# Reworking a minibinder against an acyl-CoA N-acyltransferase

The surface covered by this binder is one face of a helix on an acyl-CoA N-acyltransferase from Eubacteriales, together with a neighboring loop near the start of the chain. The helix presents aliphatic side chains among polar and charged ones, while the loop offers exposed backbone. All the structures and binding effects described here come from computation, and none has been measured.

The target sequence, which may be one domain of the protein: MLAHKDYKVDQARPDDAAAMLHFWQGIPGLGIGQGDDEESLQLFMARNPSTCLVIRDAEGLIGTVLAGFDGRRGYIYHLAVHQDYQRKGYGQTLLNRAILELQTLGARKMHLFILRDNPTAAAFYERQGWQNRHDIQVFSWDTGR

The starting 78-residue minibinder: DDLEDELEELFMAFHRLLRQAFRRNLNPLANPYFQLYKNFRKRFDAAVAADDDFDLEDIIDEVRRAIAELEDEIRRNQ

Computed backbone of the complex, before any changes:
Amino acid sequence: MLAHKDYKVDQARPDDAAAMLHFWQGIPGLGIGQGDDEESLQLFMARNPSTCLVIRDAEGLIGTVLAGFDGRRGYIYHLAVHQDYQRKGYGQTLLNRAILELQTLGARKMHLFILRDNPTAAAFYERQGWQNRHDIQVFSWDTGR
Amino acid sequence: DDLEDELEELFMAFHRLLRQAFRRNLNPLANPYFQLYKNFRKRFDAAVAADDDFDLEDIIDEVRRAIAELEDEIRRNQ
């Protein structure tokens, strides 16, 4: 017998962008301002309406995930859960739902990026069955805006 | 081959059930079955790479049972 879940996964809306930025500022180890601004988030959600997900309680956001499919690969960004709601399965729920939505869009492989000095995040994804890749490098070009 | 095609069809059905469970907020139920689904897909890839039809038949049987169990759990929570 399974207990009924209290908080529903919903699609993120473009007007959630400001609330998301505020929410992420309160999450230890989550980077903000690395190209994350309200306009950019709204554009991302407009391009990826089914794979950007939130969980809310009566007071506001308790979890987020931004996922996108570029036609070849899926990508997971900003998987975050409010500190008071951690270790209750919400992170796993958001991640699993985002993966299923990406698969529905045709994604066969998904990637995410974790700073090398974040072993807690690395452990979480490894427990969820994600493979840590040691055979590739990431090269970046800064367009200068 | 026919076994690979059958298993892909079963994975599509499993995927649909998992989405249904998550949409209905049956998250504690759905998360263990999603882990099982991922493990089945990994075993499927290994069986295909090994050209092992006995493994494919075993996986098919196990996936069918998991689908039936998940369907029943979803119904019991309606």

In the starting model, the binder's first helix lays His15, Leu18 and Phe22 against target Leu100, and binder Arg19 forms a salt bridge with target Glu101. From the connecting loop, binder Asn25 reaches target Lys8. The second helix brings Asn27, Asn31 and Phe34 to the target stretch from Gln92 to Leu100, and binder Lys38 hydrogen-bonds to the backbone of target Gln128.

Each mutant is compared with the parent sequence, meaning the best design so far. All substitutions are in the binder.

## Asparagine in place of His15

His15, in the first helix, hydrogen-bonds to the backbone of target Leu100 and rests against Leu100 and Gln103. There is reason to expect that asparagine here makes binding neither stronger nor weaker, and the parent stays as it is.

Asn15 keeps the hydrogen bond and the Leu100 contact but lets go of Gln103. Elsewhere, binder Asn25 meets target Asp6 and bonds to its backbone, and binder Tyr37 bonds to target Gln103. An amide can mimic the hydrogen bonding of a histidine ring, and the new contacts may offset its smaller size.

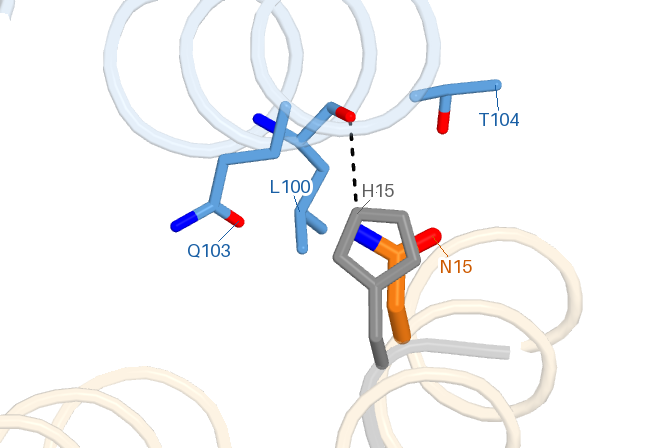
Asparagine in place of His15 near target Leu100, Gln103 and Thr104, with the old side chain gray, the new one orange and target residues blue. These views use one predicted model apiece and draw its polar contacts as dashes; the description keeps to bonds found in a majority of the models.

## Asparagine in place of Leu26

Leu26 lies in the loop between the first two helices and has no lasting contact with the target. The asparagine mutant's predicted affinity decreases, so it is set aside.

The mutant has no reliable bound model, and no lost contact explains why. Leucine may help shape the loop, which would affect how the neighboring Asn25 and Asn27 meet the target.

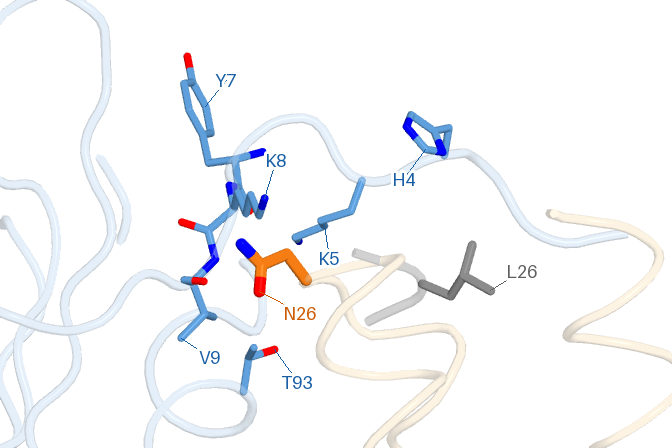
Asparagine in place of Leu26, laid onto the earlier design's pose, near target His4, Lys5, Tyr7, Lys8, Val9 and Thr93.

## Isoleucine in place of Leu26

This substitution keeps the same loop position hydrophobic. Engineered into the parent sequence, isoleucine is predicted to loosen binding, and leucine remains.

The placement of the binder is again uncertain. Isoleucine matches leucine in size but branches closer to the backbone, so hydrophobic character alone appears insufficient. The loop may depend on leucine's particular shape.

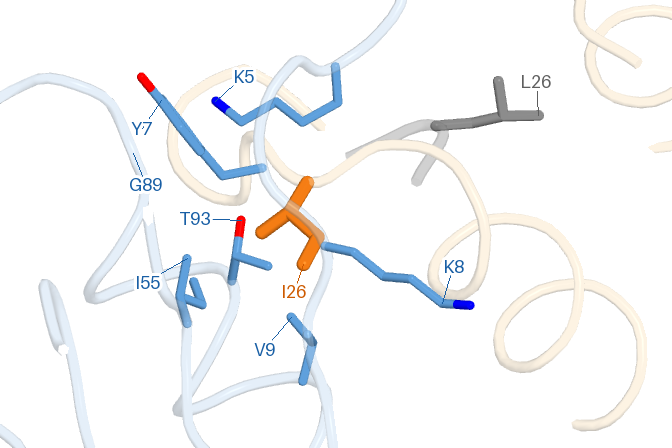
Isoleucine in place of Leu26, laid onto the earlier design's pose, with target residues including Lys5, Tyr7, Val9, Ile55 and Thr93.

## Methionine in place of Phe34

Phe34, in the second helix, lies against target Asn96, Ile99 and Leu100. The methionine mutant is predicted to bind worse and is dropped.

No convincing complex emerges. Methionine is hydrophobic but flexible, and it probably covers this largely aliphatic patch less well than a broad, rigid ring.

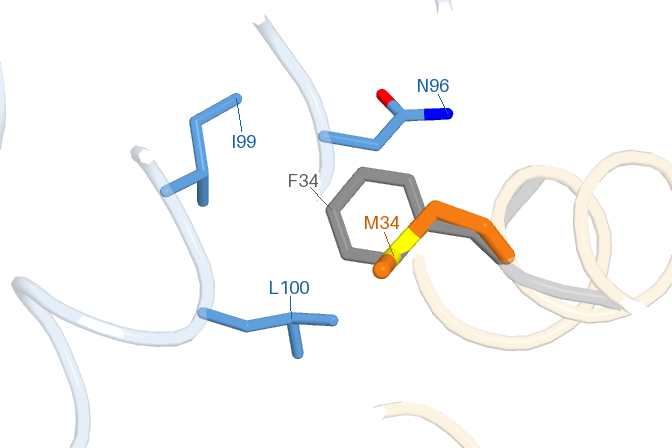
Methionine in place of Phe34, laid onto the earlier design's pose, beside target Asn96, Ile99 and Leu100.

## Aspartate in place of Leu26

Here a negative charge replaces the loop leucine, which has no steady partner on the target. There is reason to expect that aspartate makes binding weaker, so the parent is unchanged.

The bound arrangement cannot be modelled with confidence. With neutral polar, hydrophobic and charged replacements all faring poorly, the simplest inference is that the loss of leucine itself matters.

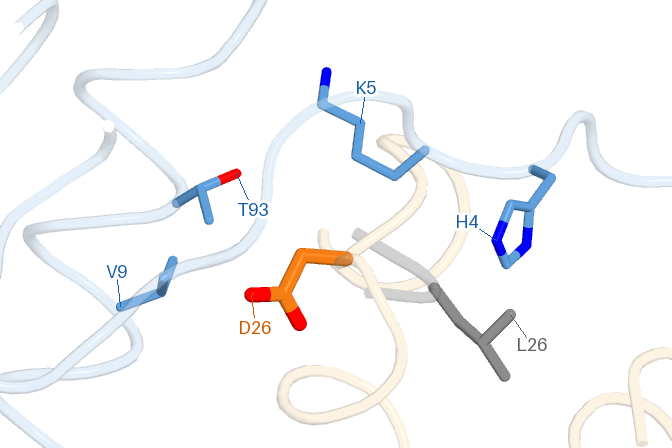
Aspartate in place of Leu26, laid onto the earlier design's pose, near target His4, Lys5, Val9 and Thr93.

## Leucine in place of Phe34

A branched aliphatic side chain now replaces the ring that covers target Asn96, Ile99 and Leu100. This mutant's computed affinity decreases, and phenylalanine stays.

Like the methionine mutant, it finds no dependable position on the target. Both replacements are nonpolar, so what they lack is probably the size and flat face of the ring.

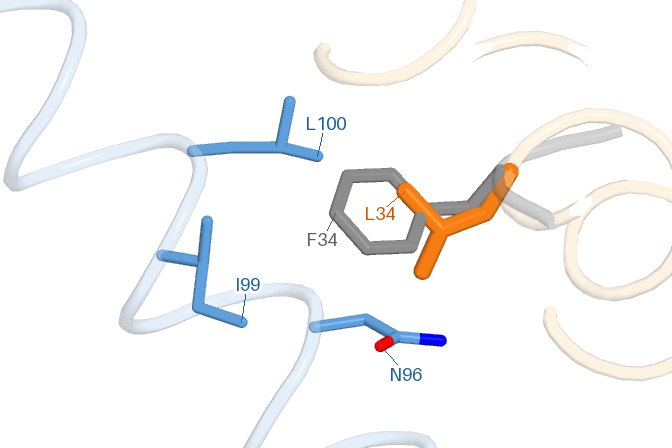
Leucine in place of Phe34, laid onto the earlier design's pose, beside target Asn96, Ile99 and Leu100.

## Tyrosine in place of Phe22

Phe22, in the first helix, sits against target Asn96, Arg97 and Leu100. Introduced into the parent sequence, tyrosine is predicted to tighten binding, and this mutant becomes the new parent.

Tyr22 keeps those contacts, extends to target Thr93, hydrogen-bonds to Asn96 and makes a backbone hydrogen bond with Arg97. Binder His15 also gains a bond to target Gln103. Tyrosine likely suits this boundary between nonpolar and polar surface because it preserves the ring and adds a hydroxyl.

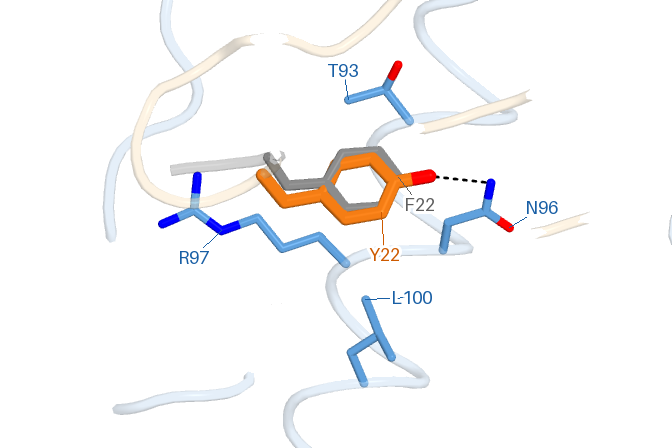
Tyrosine in place of Phe22 beside target Thr93, Asn96, Arg97 and Leu100.

## Serine in place of Asn25

In the current parent, the loop residue Asn25 touches target Lys8 and hydrogen-bonds to the backbone of Val9. The serine mutant is predicted to bind far worse and is discarded.

Its position on the target becomes uncertain. Serine is shorter and lacks an amide that can donate and accept hydrogen bonds through separate atoms, so it may be unable to tether the two loops.

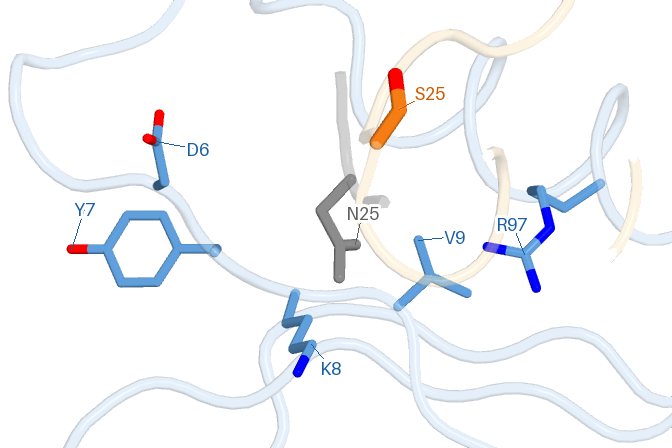
Serine in place of Asn25 near target Asp6, Tyr7, Lys8, Val9 and Arg97.

## Glutamine in place of Arg41

Arg41, in the second helix, makes no persistent contact with the target. There is reason to expect that glutamine makes binding stronger, and it joins Tyr22 in the parent sequence.

Gln41 only grazes target Gln103, and binder His15 loses its hydrogen bond to that residue, so the contacts do not explain the gain. Removing a long, charged side chain from the rim of the interface may help, but that is conjecture.

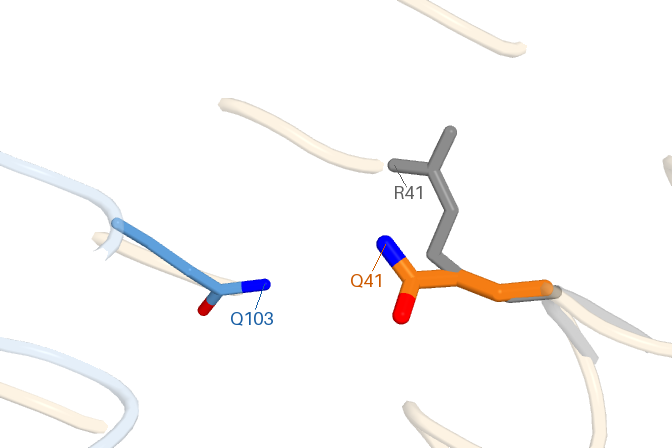
Glutamine in place of Arg41 near target Gln103.

## Serine in place of Asn25, alongside Gln41

In this parent, Asn25 still touches target Lys8, but its hydrogen bond goes to the backbone of Asp6. The serine mutant's predicted affinity decreases sharply, and asparagine is retained.

Once more there is no trustworthy model of the complex. The same result in both backgrounds suggests that the amide's reach to the target loop matters, whichever backbone group it meets.

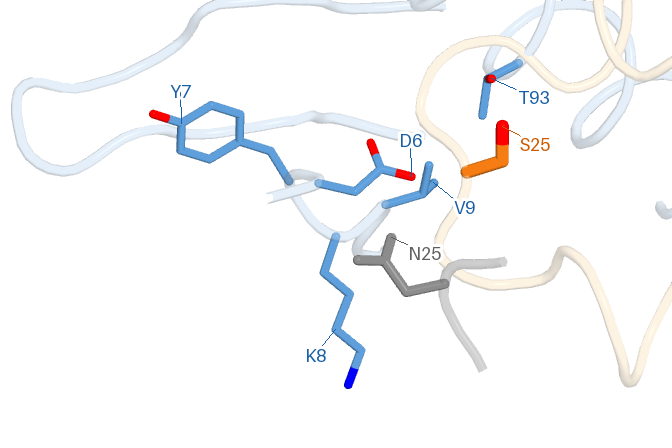
Serine in place of Asn25, laid onto the earlier design's pose, near target Asp6, Tyr7, Lys8, Val9 and Thr93.

## Alanine in place of Gln78

Gln78 is the binder's C-terminal residue and lies away from the target. Built into the parent sequence, alanine is predicted to preserve binding, and it is not carried forward.

Ala78 is also clear of the interface. Binder His15 regains its hydrogen bond to target Gln103, but with no apparent benefit, so that bond seems to count for little by itself.

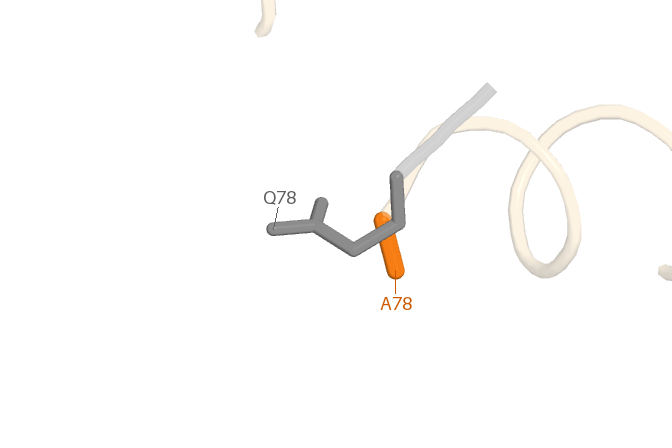
Alanine in place of Gln78, with no target residue close enough to draw.

## Arginine in place of Glu57

Glu57 belongs to the third helix and does not engage the target. The arginine mutant is predicted to bind about as well, leaving the parent unchanged.

Arg57 finds no partner on the target either. The charge reversal is probably too remote to matter.

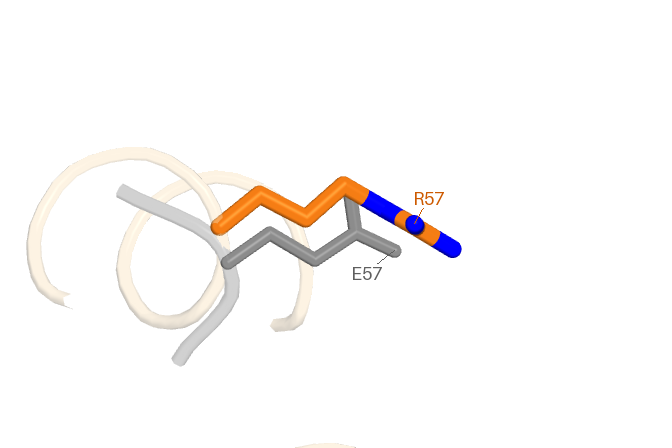
Arginine in place of Glu57, with no target residue close enough to draw.

## Glutamate in place of Pro28

Pro28, near the beginning of the second helix, rests against target Asp6. There is reason to expect that glutamate makes binding much stronger, and it enters the parent sequence with Tyr22 and Gln41.

Glu28 keeps the contact and adds a backbone hydrogen bond with Asp6, although it brings two negative charges close together. Binder Asn27 gains a backbone hydrogen bond with target Asp6 and a bond to the backbone of Tyr7, while binder Asn25 bonds to target Arg97.

Proline has no backbone NH to donate. Replacing it supplies one and relaxes the local geometry, which plausibly lets this whole segment settle against the target loop. No other replacement is tested here, so the gain cannot be credited to glutamate's side chain specifically.

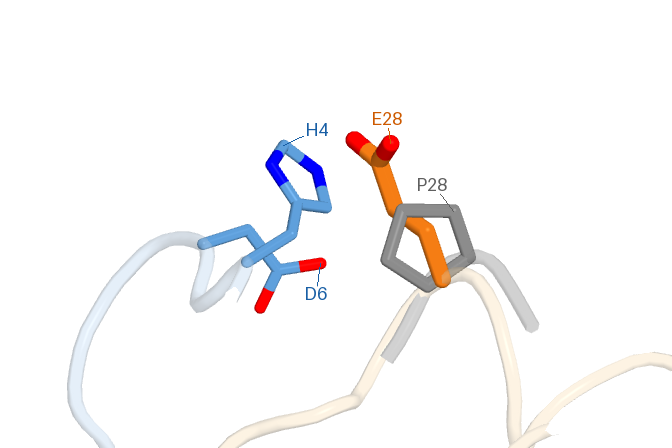
Glutamate in place of Pro28 beside target His4 and Asp6.

## Glycine in place of Phe54

Phe54 is in the third helix, out of contact with the target. The glycine mutant's modelled affinity is maintained, and the parent keeps phenylalanine.

Gly54 is likewise outside the interface, which probably explains the tolerance. Glycine often destabilizes helices, however, and an unchanged binding prediction does not establish unchanged stability.

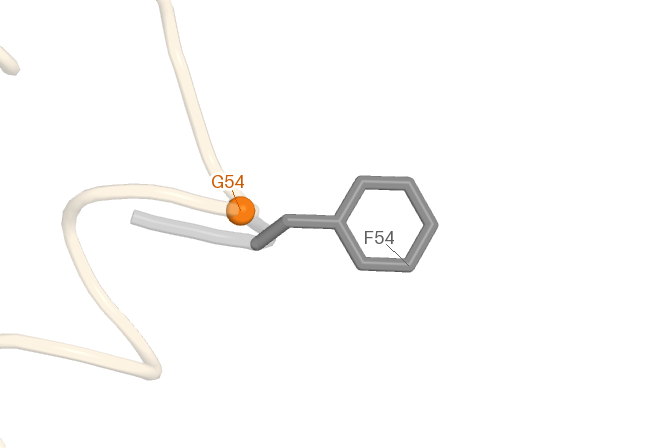
Glycine in place of Phe54, with no target residue close enough to draw.

## Alanine in place of Gln78, alongside Glu28

The terminal Gln78 remains distant from the target in this parent. Engineered into it, alanine is again expected to preserve binding, and is not adopted.

Ala78 makes no target contact, consistent with a chain end that plays little part in recognition.

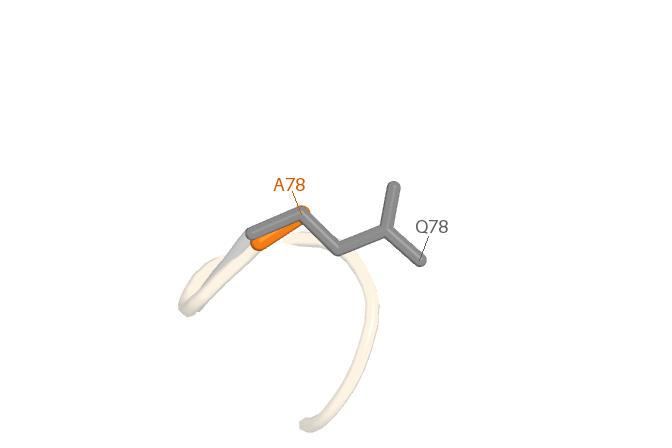
Alanine in place of Gln78 in the Glu28 background, with no target residue close enough to draw.

## Asparagine in place of His15, alongside Tyr22, Glu28 and Gln41

His15 now touches target Leu100, Gln103 and Thr104 while still bonding to the Leu100 backbone. The asparagine mutant is predicted to bind worse, so histidine stays.

Asn15 makes only a hydrogen bond to Gln103. Binder Leu18 also loses contact with target Leu100, and binder Asn27 loses its backbone bond with target Asp6. In the starting design, the same substitution keeps its hold on Leu100 and comes with gains elsewhere. Here it does neither, which suggests that tolerance of the smaller side chain depends on the rest of the interface.

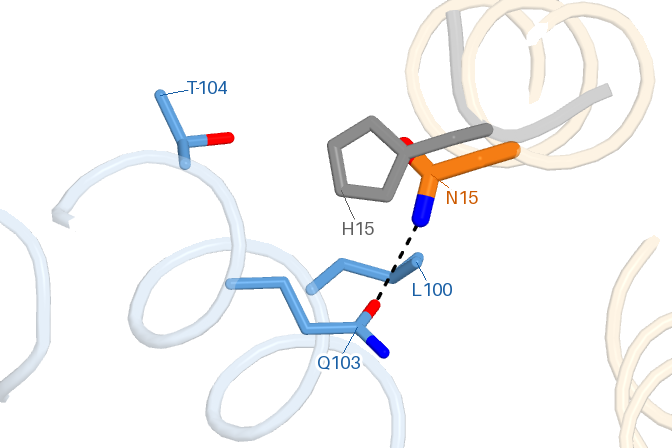
Asparagine in place of His15 near target Leu100, Gln103 and Thr104.

## Glutamine in place of Glu71

Glu71, in the third helix, has no steady contact with the target. There is reason to expect that glutamine leaves binding about the same, and the parent is retained.

Gln71 also stays off the target, so removing this charge presumably disturbs nothing at the interface.

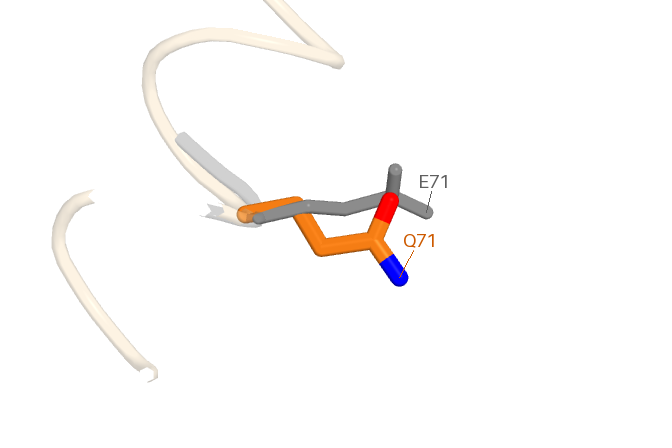
Glutamine in place of Glu71, with no target residue close enough to draw.

## The resulting design

The best design carries tyrosine in place of Phe22, glutamate in place of Pro28 and glutamine in place of Arg41. It is predicted to bind far better than the starting design, and its interface is modelled with confidence.

Its sequence: DDLEDELEELFMAFHRLLRQAYRRNLNELANPYFQLYKNFQKRFDAAVAADDDFDLEDIIDEVRRAIAELEDEIRRNQ

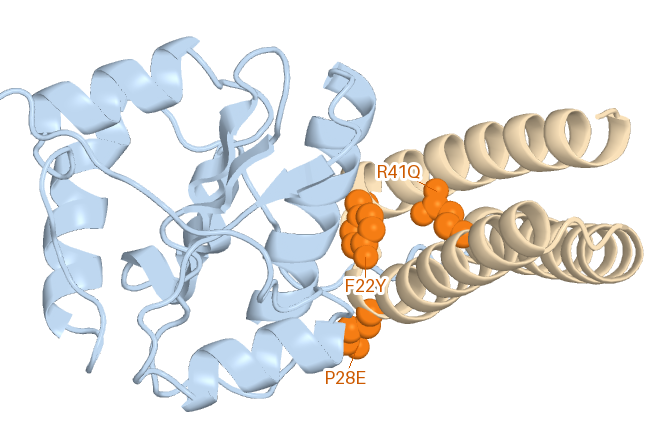
The whole final complex, with the target pale blue, the binder pale orange and the side chains that differ from the start as orange spheres.

## What this target wants from a binder

On the target helix, the predictions favor surrounding Leu100 with binder His15, Leu18, Arg19, Tyr22 and Phe34. Position 34 does best with an aromatic ring over target Ile99 and Leu100, and position 22 with a ring that can also hydrogen-bond to target Asn96. Histidine is the safer choice at position 15. Binder Arg19 pairs with target Glu101, and binder Asn31 bonds to target Thr93 and Asn96, although neither these residues nor Leu18 and Asn27 are tested by substitution.

Along the target loop from Asp6 to Val9, the predictions favor hydrogen bonds involving backbone. Binder Asn25 and Asn27 link this loop to target Arg97, and glutamate at position 28 is much preferred to proline, probably for its free backbone NH. Leucine at position 26 and glutamine at position 41 are also favored, for reasons their contacts do not reveal.

The changes to avoid, according to the predictions, are shortening Asn25 to serine, replacing Leu26 even with isoleucine, and trading the Phe34 ring for methionine or leucine. The substitutions tried in the third helix and at the C-terminus offer no predicted gain.